The target is a bacterial VOC domain-containing protein. The site in question is a patch of beta strands, with adjoining loops, where aromatic side chains lie among glutamates.

Target sequence: MSETTKPNPVTPYLSVRNGIEAISFYEQAFGAEEAERYEFEGKLGHAALRINGGVIFMADEFPEHEAMTGNVAPPTLGDRTTFTISLQVDDADAWHQRAVEAGCTSIRDVTEEFFGRHGKVRDPYGHVWSLVTMKAKA

The binder is a nanobody (VHH) of 114 residues, which starts as: DVQLQESGGGLVQAGGSLRLSCAASGSDLDFFVRGWWRQAPGKEREFVARILYNIGTSLADSVKGRFTISIDSAENTLALQMNRLKPEDTAVYYCFAFRGRDYWGQGTQVTVSS

Here is the predicted structure of the unmutated complex.
Amino acid sequence: MSETTKPNPVTPYLSVRNGIEAISFYEQAFGAEEAERYEFEGKLGHAALRINGGVIFMADEFPEHEAMTGNVAPPTLGDRTTFTISLQVDDADAWHQRAVEAGCTSIRDVTEEFFGRHGKVRDPYGHVWSLVTMKAKA
Amino acid sequence: DVQLQESGGGLVQAGGSLRLSCAASGSDLDFFVRGWWRQAPGKEREFVARILYNIGTSLADSVKGRFTISIDSAENTLALQMNRLKPEDTAVYYCFAFRGRDYWGQGTQVTVSS
């Protein structure tokens, strides 16, 4: 039984191209578990993915609706984004390697920082993720 | 639990108008998708119109320009305004909602006479 019956106050809603394929990619790359999926006309209208205890939403971009929604996928912005998702994980090295093996491009290999281990990837849909294992506090 | 109830169906002459409504009762669900499907005798259920939370409105080609879908958020009521009705619009019209799973209404009959 899920203990996350309430929505998070802040939930990223990612816009992508080829969102149906993207669900499978995030399952492979980040161990995502599909919680919701609504498709129509060969596109992804809405999905909720559970990743490491958190949740993201995702949908295809619909250019015909952009003026009303403000939603665009990274390829429409020339493969640029305005944010990074910071994903707290138990083993940043393992998660970074898994992401790269699934098709992410490494922006930053995992290194030791003052706060812990940190690596950074760009996924095939253009979104950017930091993978962070924080140092334990005494 | 969520229950959907359609109203506003009936008999109308071709060229006329009807407005269907769908009330949702149950918990405080915010649906990610709301819409209308229809089923004519001997045919499969087909898409008519929908609103997706983060995307907007889509209508079937056969009803574009004639039908309008809307939500009255104060009443939590989904509506379908059907104008310039044709005999081929005759069907049972079903209210639809999605939040984690599909929810369907019981249907309301629309009959368009020539």

Numbering runs sequentially along each chain and follows no antibody scheme. All structures and binding effects described here are computed, and nothing has been measured.

In the starting model, target Y38 is surrounded by binder V33 from CDR1, R50 and L52 from CDR2, and F96 and F98 from CDR3. CDR2 also reaches target Y13, F40, E41, F62 and H65, while CDR1 and CDR3 meet at target E36. Each round alters the baseline, meaning the best design so far, and its changes are carried forward only if they improve on it.

Round 1. What does F32->D/S58->D do to binding?

Prediction: The variant is expected to be a much weaker binder. In the baseline, F32 of CDR1 rests against target E36, H46 and F57, while S58 of CDR2 makes no lasting contact. The variant cannot be placed reliably on the target, so its contacts are unknown. Trading a phenyl ring for a negative charge beside target E36 is a likely cause, though the two changes are not tested separately.

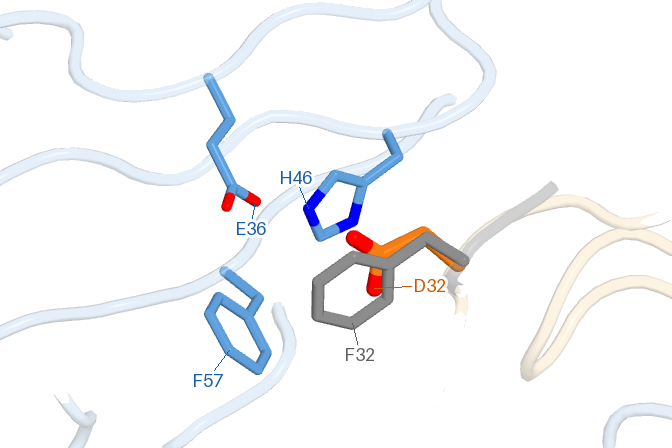
F32->D, with the old side chain in gray, the new one in orange, and target E36, H46 and F57 in blue. Throughout, dashed lines are the polar contacts of just the one model drawn; a bond that most other predictions lack is treated as absent in the text.

Round 2. How does R50->D/S58->T, both in CDR2, compare with the baseline?

Prediction: Predicted affinity is far lower. Binder R50 hydrogen-bonds to target Y38, lies against F40 and forms a salt bridge with E41, whereas the variant has no dependable bound structure. Aspartate is much shorter and reverses the charge near target E41, which plausibly matters more than the mild change at binder position 58.

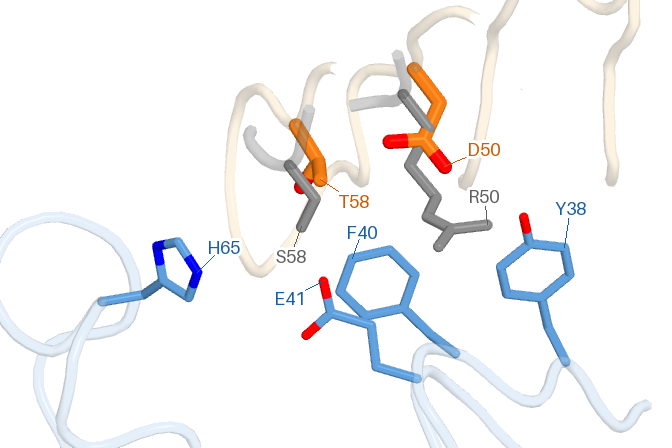
R50->D/S58->T beside target Y38, F40, E41 and H65.

Round 3. What follows from V33->A/L52->M, in CDR1 and CDR2?

Prediction: The pair is predicted to weaken binding greatly. Both original residues touch target Y38, and binder L52 also meets target F40. No convincing complex emerges afterwards. The new side chains are still nonpolar, but alanine is smaller and methionine longer and unbranched, so shape may count here as well as hydrophobicity.

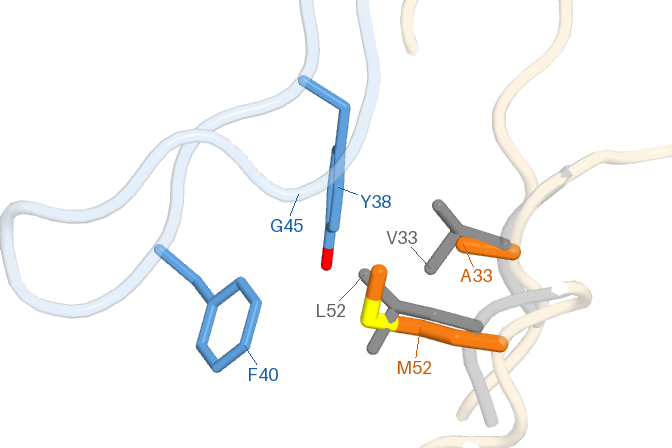
V33->A/L52->M with target Y38, F40 and G45.

Round 4. How does the nanobody fare with F32->L/R99->Y?

Prediction: It is expected to be a far weaker binder. Binder R99, in CDR3, only grazes target E36, while binder F32 has substantial contact with target E36, H46 and F57. The variant's placement is uncertain. Leucine may fit poorly where a flat ring sits, although the new tyrosine could also be responsible.

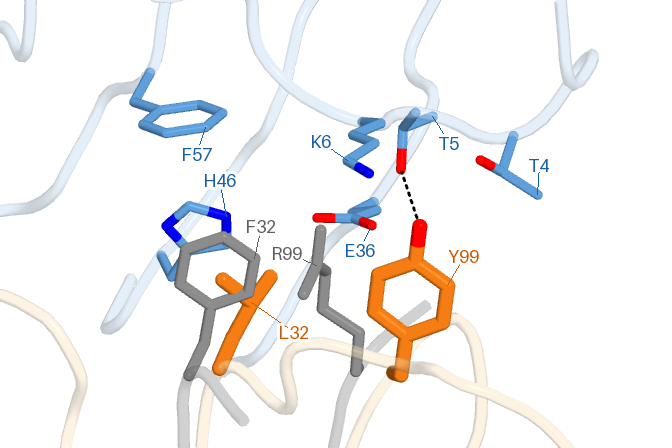
F32->L/R99->Y near target T4, T5, K6, E36, H46 and F57.

Round 5. What happens when two CDR2 neighbors change, as in L52->K/Y53->P?

Prediction: Predicted affinity is much lower. Binder L52 sits against target Y38 and F40, and binder Y53 against target Y13. With no trustworthy model of the new complex, the explanation rests on chemistry: lysine brings a charge among aromatic rings, and proline removes an aromatic side chain while restricting the loop's backbone. Either could disturb the fit.

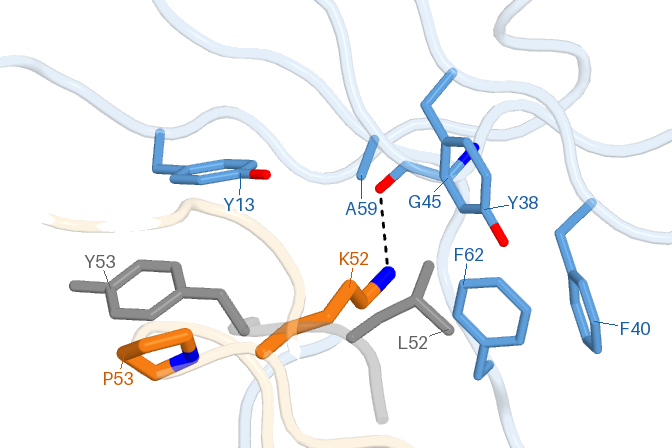
L52->K/Y53->P among target residues including Y13, Y38, F40 and F62.

Round 6. What is the effect of L52->D/G100->A?

Prediction: These changes are predicted to weaken binding severely. In the baseline, G100 of CDR3 hydrogen-bonds through its backbone to target E36, and binder L52 covers part of target Y38 and F40. The variant finds no clear binding position. The cost of burying a carboxylate against those rings is a reasonable explanation, but the alanine's share is unknown.

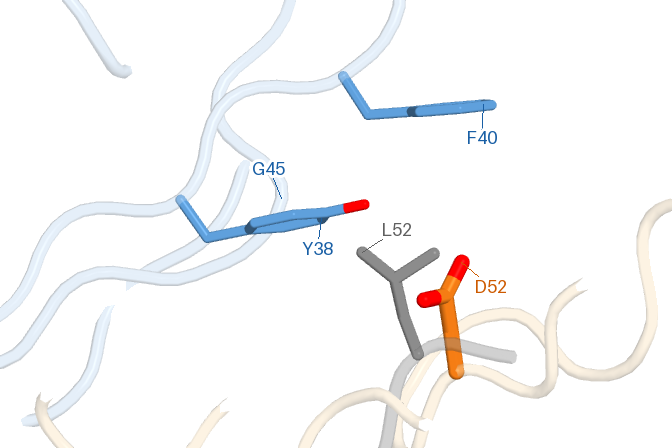
L52->D next to target Y38, F40 and G45.

Round 7. What does the CDR1 pair F32->E/V33->I do?

Prediction: The result is expected to be a much weaker binder. Binder F32 touches target E36, H46 and F57, and binder V33 touches target Y38; contacts for their replacements cannot be assigned. Glutamate may repel target E36, as suggested for aspartate in round 1, and the larger isoleucine may crowd target Y38.

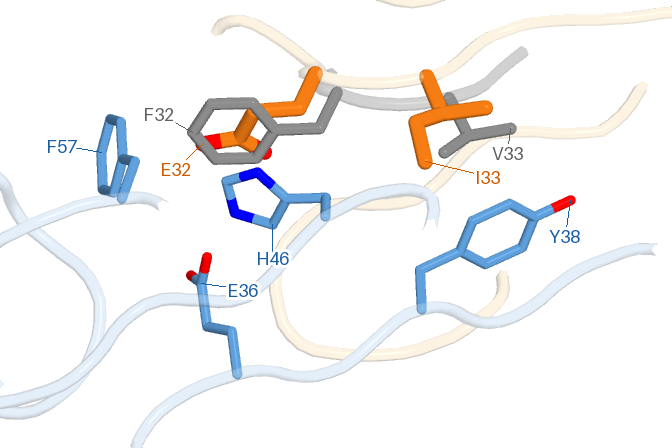
F32->E/V33->I with target E36, Y38, H46 and F57.

Round 8. Where does R50->L/N54->Y, in CDR2, leave the design?

Prediction: Predicted affinity is about the same, so the starting design remains the baseline. Binder L50 still touches target F40 but gives up the hydrogen bond to Y38 and the salt bridge with E41. Binder Y54 meets target Y13, as the asparagine does.

Elsewhere, target F40 loses binder L52 but gains binder F47 and S58, and binder T57 adds a backbone hydrogen bond to target H65. These gains may offset the losses, and the arginine appears replaceable, at least in this pairing.

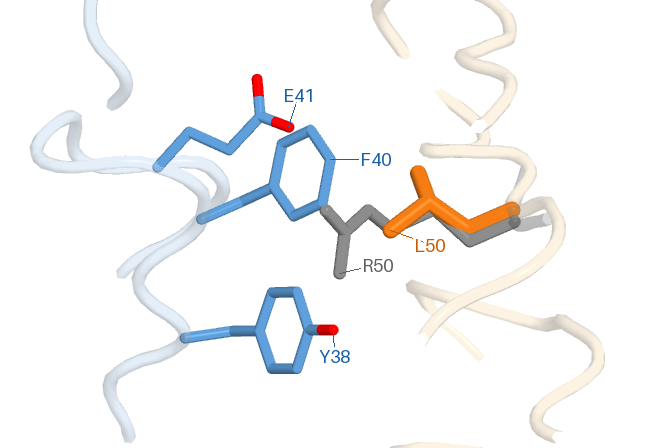
R50->L beside target Y38, F40 and E41.

Round 9. What comes of S58->Q/G100->L, in CDR2 and CDR3?

Prediction: The pair is predicted to strengthen binding, and both changes enter the baseline. Binder Q58 reaches target F40, where serine has no persistent contact. Binder L100 preserves the backbone hydrogen bond to target E36 and adds packing against T5 and E36. Both longer side chains seem to extend the interface, so neither can take the credit alone.

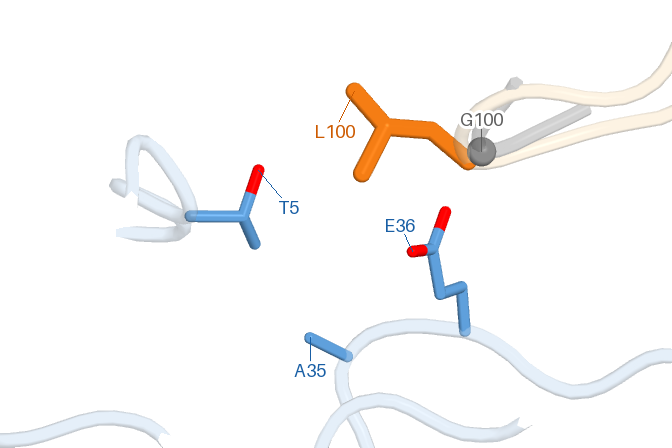
G100->L with target T5, A35 and E36.

Round 10. How does this baseline respond to F32->L/F98->M?

Prediction: Predicted affinity is far lower. Binder F98, in CDR3, lies along target E36, R37 and Y38, and binder F32 meets target E36, H46 and F57. With both rings replaced, no reliable complex is obtained. F32->L also features in round 4, which casts suspicion on it without isolating its effect.

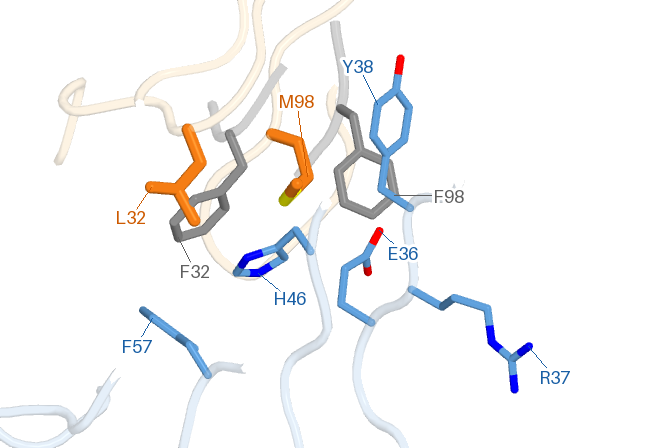
F32->L/F98->M near target E36, R37, Y38, H46 and F57.

Round 11. What about F32->Y/F96->L?

Prediction: This variant is expected to be a weaker binder, though the drop is smaller than in round 10. Binder Y32 keeps the contacts with target E36, H46 and F57, whereas L96 in CDR3 loses the phenylalanine's contact with target Y38. That loss may explain the result, but the added hydroxyl at binder position 32 could carry its own cost.

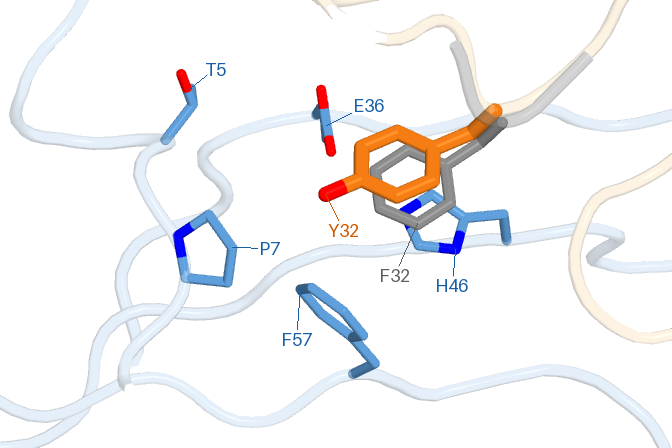
F32->Y with target T5, P7, E36, H46 and F57.

Round 12. How does Y53->L/F98->W affect binding?

Prediction: It is predicted to weaken binding sharply. The baseline sets binder Y53 against target Y13 and binder F98 against target E36, R37 and Y38; how the variant would sit is unresolved. Leucine removes a contact between aromatic rings, and tryptophan may be too bulky for the space beside the target strand.

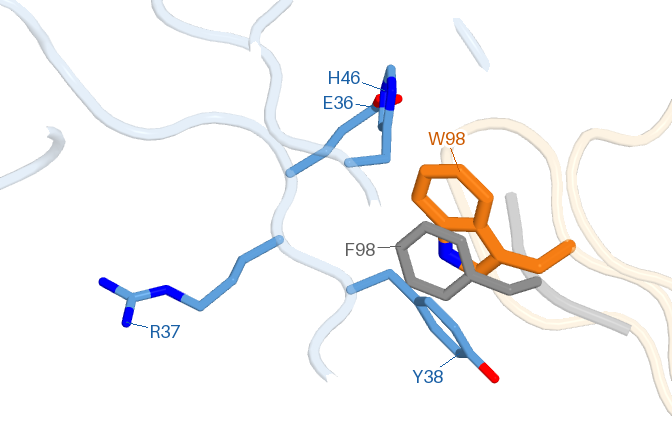
F98->W alongside target E36, R37, Y38 and H46.

Round 13. What results from I55->Y/F98->V?

Prediction: Predicted affinity is much lower. Binder I55, in CDR2, nestles among target F40, F62 and H65, and binder F98 spans target E36 to Y38. The variant yields no credible arrangement to inspect. Tyrosine might overfill the first space, while the short, branched valine might fail to reach across the second.

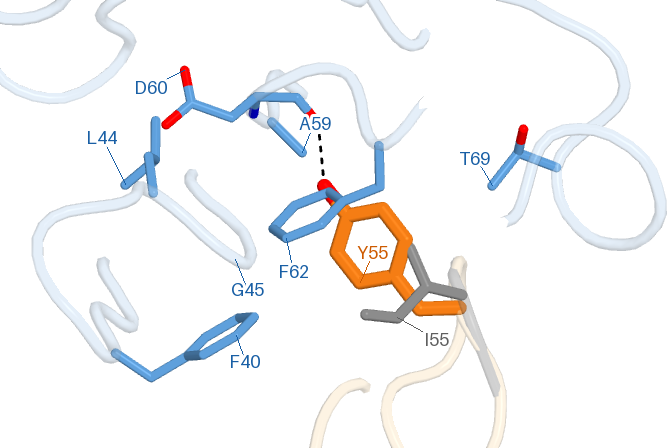
I55->Y among target residues including F40, L44, F62 and T69.

Round 14. What happens with the CDR3 pair F98->D/R99->K?

Prediction: The nanobody is expected to be a far weaker binder. In the current baseline, binder R99 forms a salt bridge with target E36, which binder F98 also touches. The new contacts are too uncertain to describe. Lysine retains the positive charge, so the likelier problem is aspartate, which removes nonpolar surface and puts an acid near target E36.

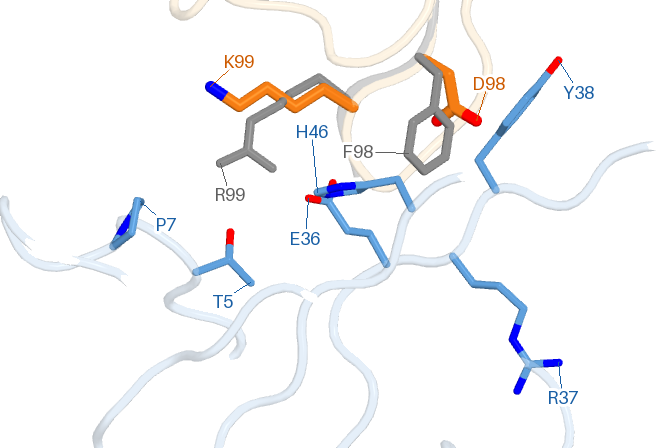
F98->D/R99->K laid onto the earlier design's pose, with target residues including E36, R37, Y38 and H46.

Round 15. How does R50->H/F98->M compare with the baseline?

Prediction: Predicted affinity is higher, and both changes are carried forward. Binder H50 keeps the arginine's hydrogen bond to target Y38 and its contact with F40, and also packs against Y38. Binder M98 touches target E36 and H46, where phenylalanine touches E36, R37 and Y38. The binder's framework residue W37 now hydrogen-bonds to target Y38 and presses on Y38 and F40. Meanwhile, binder L52 parts from target F40, and binder L100 stops packing against target E36.

The compact histidine and flexible methionine may let target Y38 settle closer to the framework. Since F98->M also appears in round 10, either F32->L causes that predicted loss or methionine needs H50 as a partner.

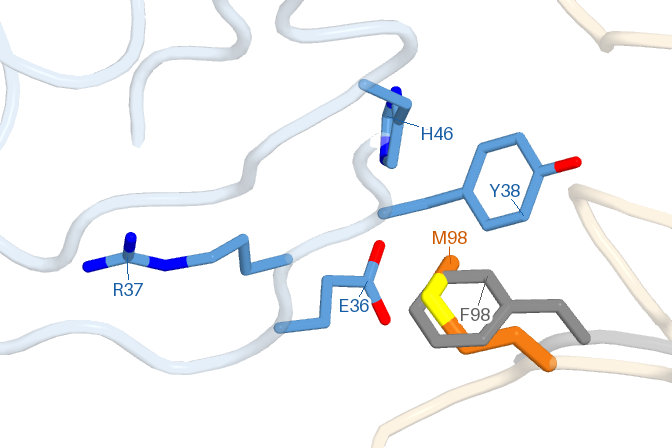
F98->M with target E36, R37, Y38 and H46.

Round 16. What does L52->R/F96->N do?

Prediction: It is predicted to weaken binding greatly, so the baseline stands. Binder L52 touches target Y38 and G45, and binder F96 also borders target Y38. The variant has no well-defined position on the target. A charged side chain and a small polar one probably make poor surroundings for that tyrosine ring.

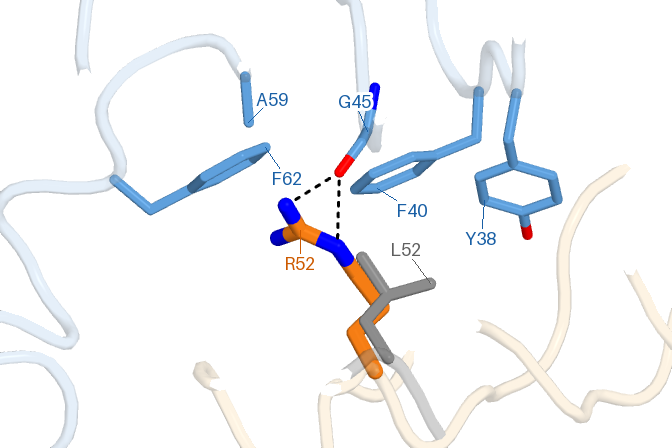
L52->R near target Y38, F40, G45, A59 and F62.

The best design overall comes from round 15 and carries R50->H/S58->Q/F98->M/G100->L. It is expected to be a much stronger binder than the starting nanobody, with moderate confidence in its modelled interface.

Final sequence: DVQLQESGGGLVQAGGSLRLSCAASGSDLDFFVRGWWRQAPGKEREFVAHILYNIGTQLADSVKGRFTISIDSAENTLALQMNRLKPEDTAVYYCFAMRLRDYWGQGTQVTVSS

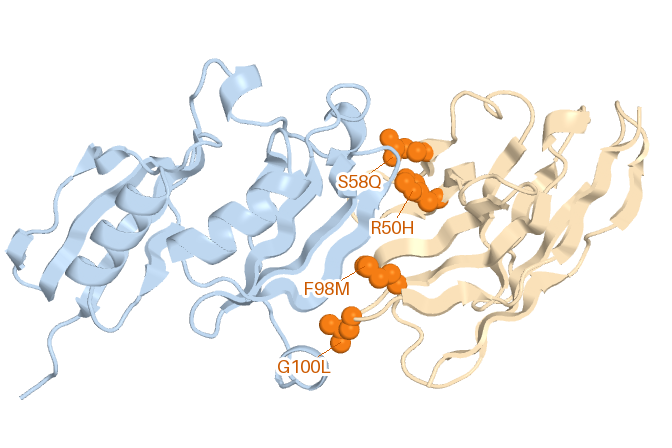
The whole final complex, with the target in pale blue, the binder in pale orange and side chains that differ from the start as orange spheres.

What does this target want from a binder?

The predictions favor a close, largely nonpolar enclosure for target Y38, built from binder V33, L52 and F96, with hydrogen bonds from binder W37 and H50. They favor an aromatic ring at binder position 32, facing target H46 and F57, and the best design keeps phenylalanine there. It also retains binder Y53 against target Y13 and F57, and binder I55 against target F62, H65 and T69.

The predicted gains come in pairs. One combines histidine at binder position 50 with flexible methionine at 98. The other lengthens small residues: in the final model, binder Q58 touches target F40 and hydrogen-bonds to H65, while binder L100 reaches target T4. Target E36 is held by the backbone hydrogen bond from binder L100 and the positive charge of binder R99.

The predictions disfavor designs with acids at binder positions 32, 50 or 98, near the target's glutamates, or with either charge at 52. They also disfavor those with leucine at 32, a lost ring at 53 or 96, or tryptophan or valine at 98. Because every change comes with a partner, these preferences for single positions remain inferences.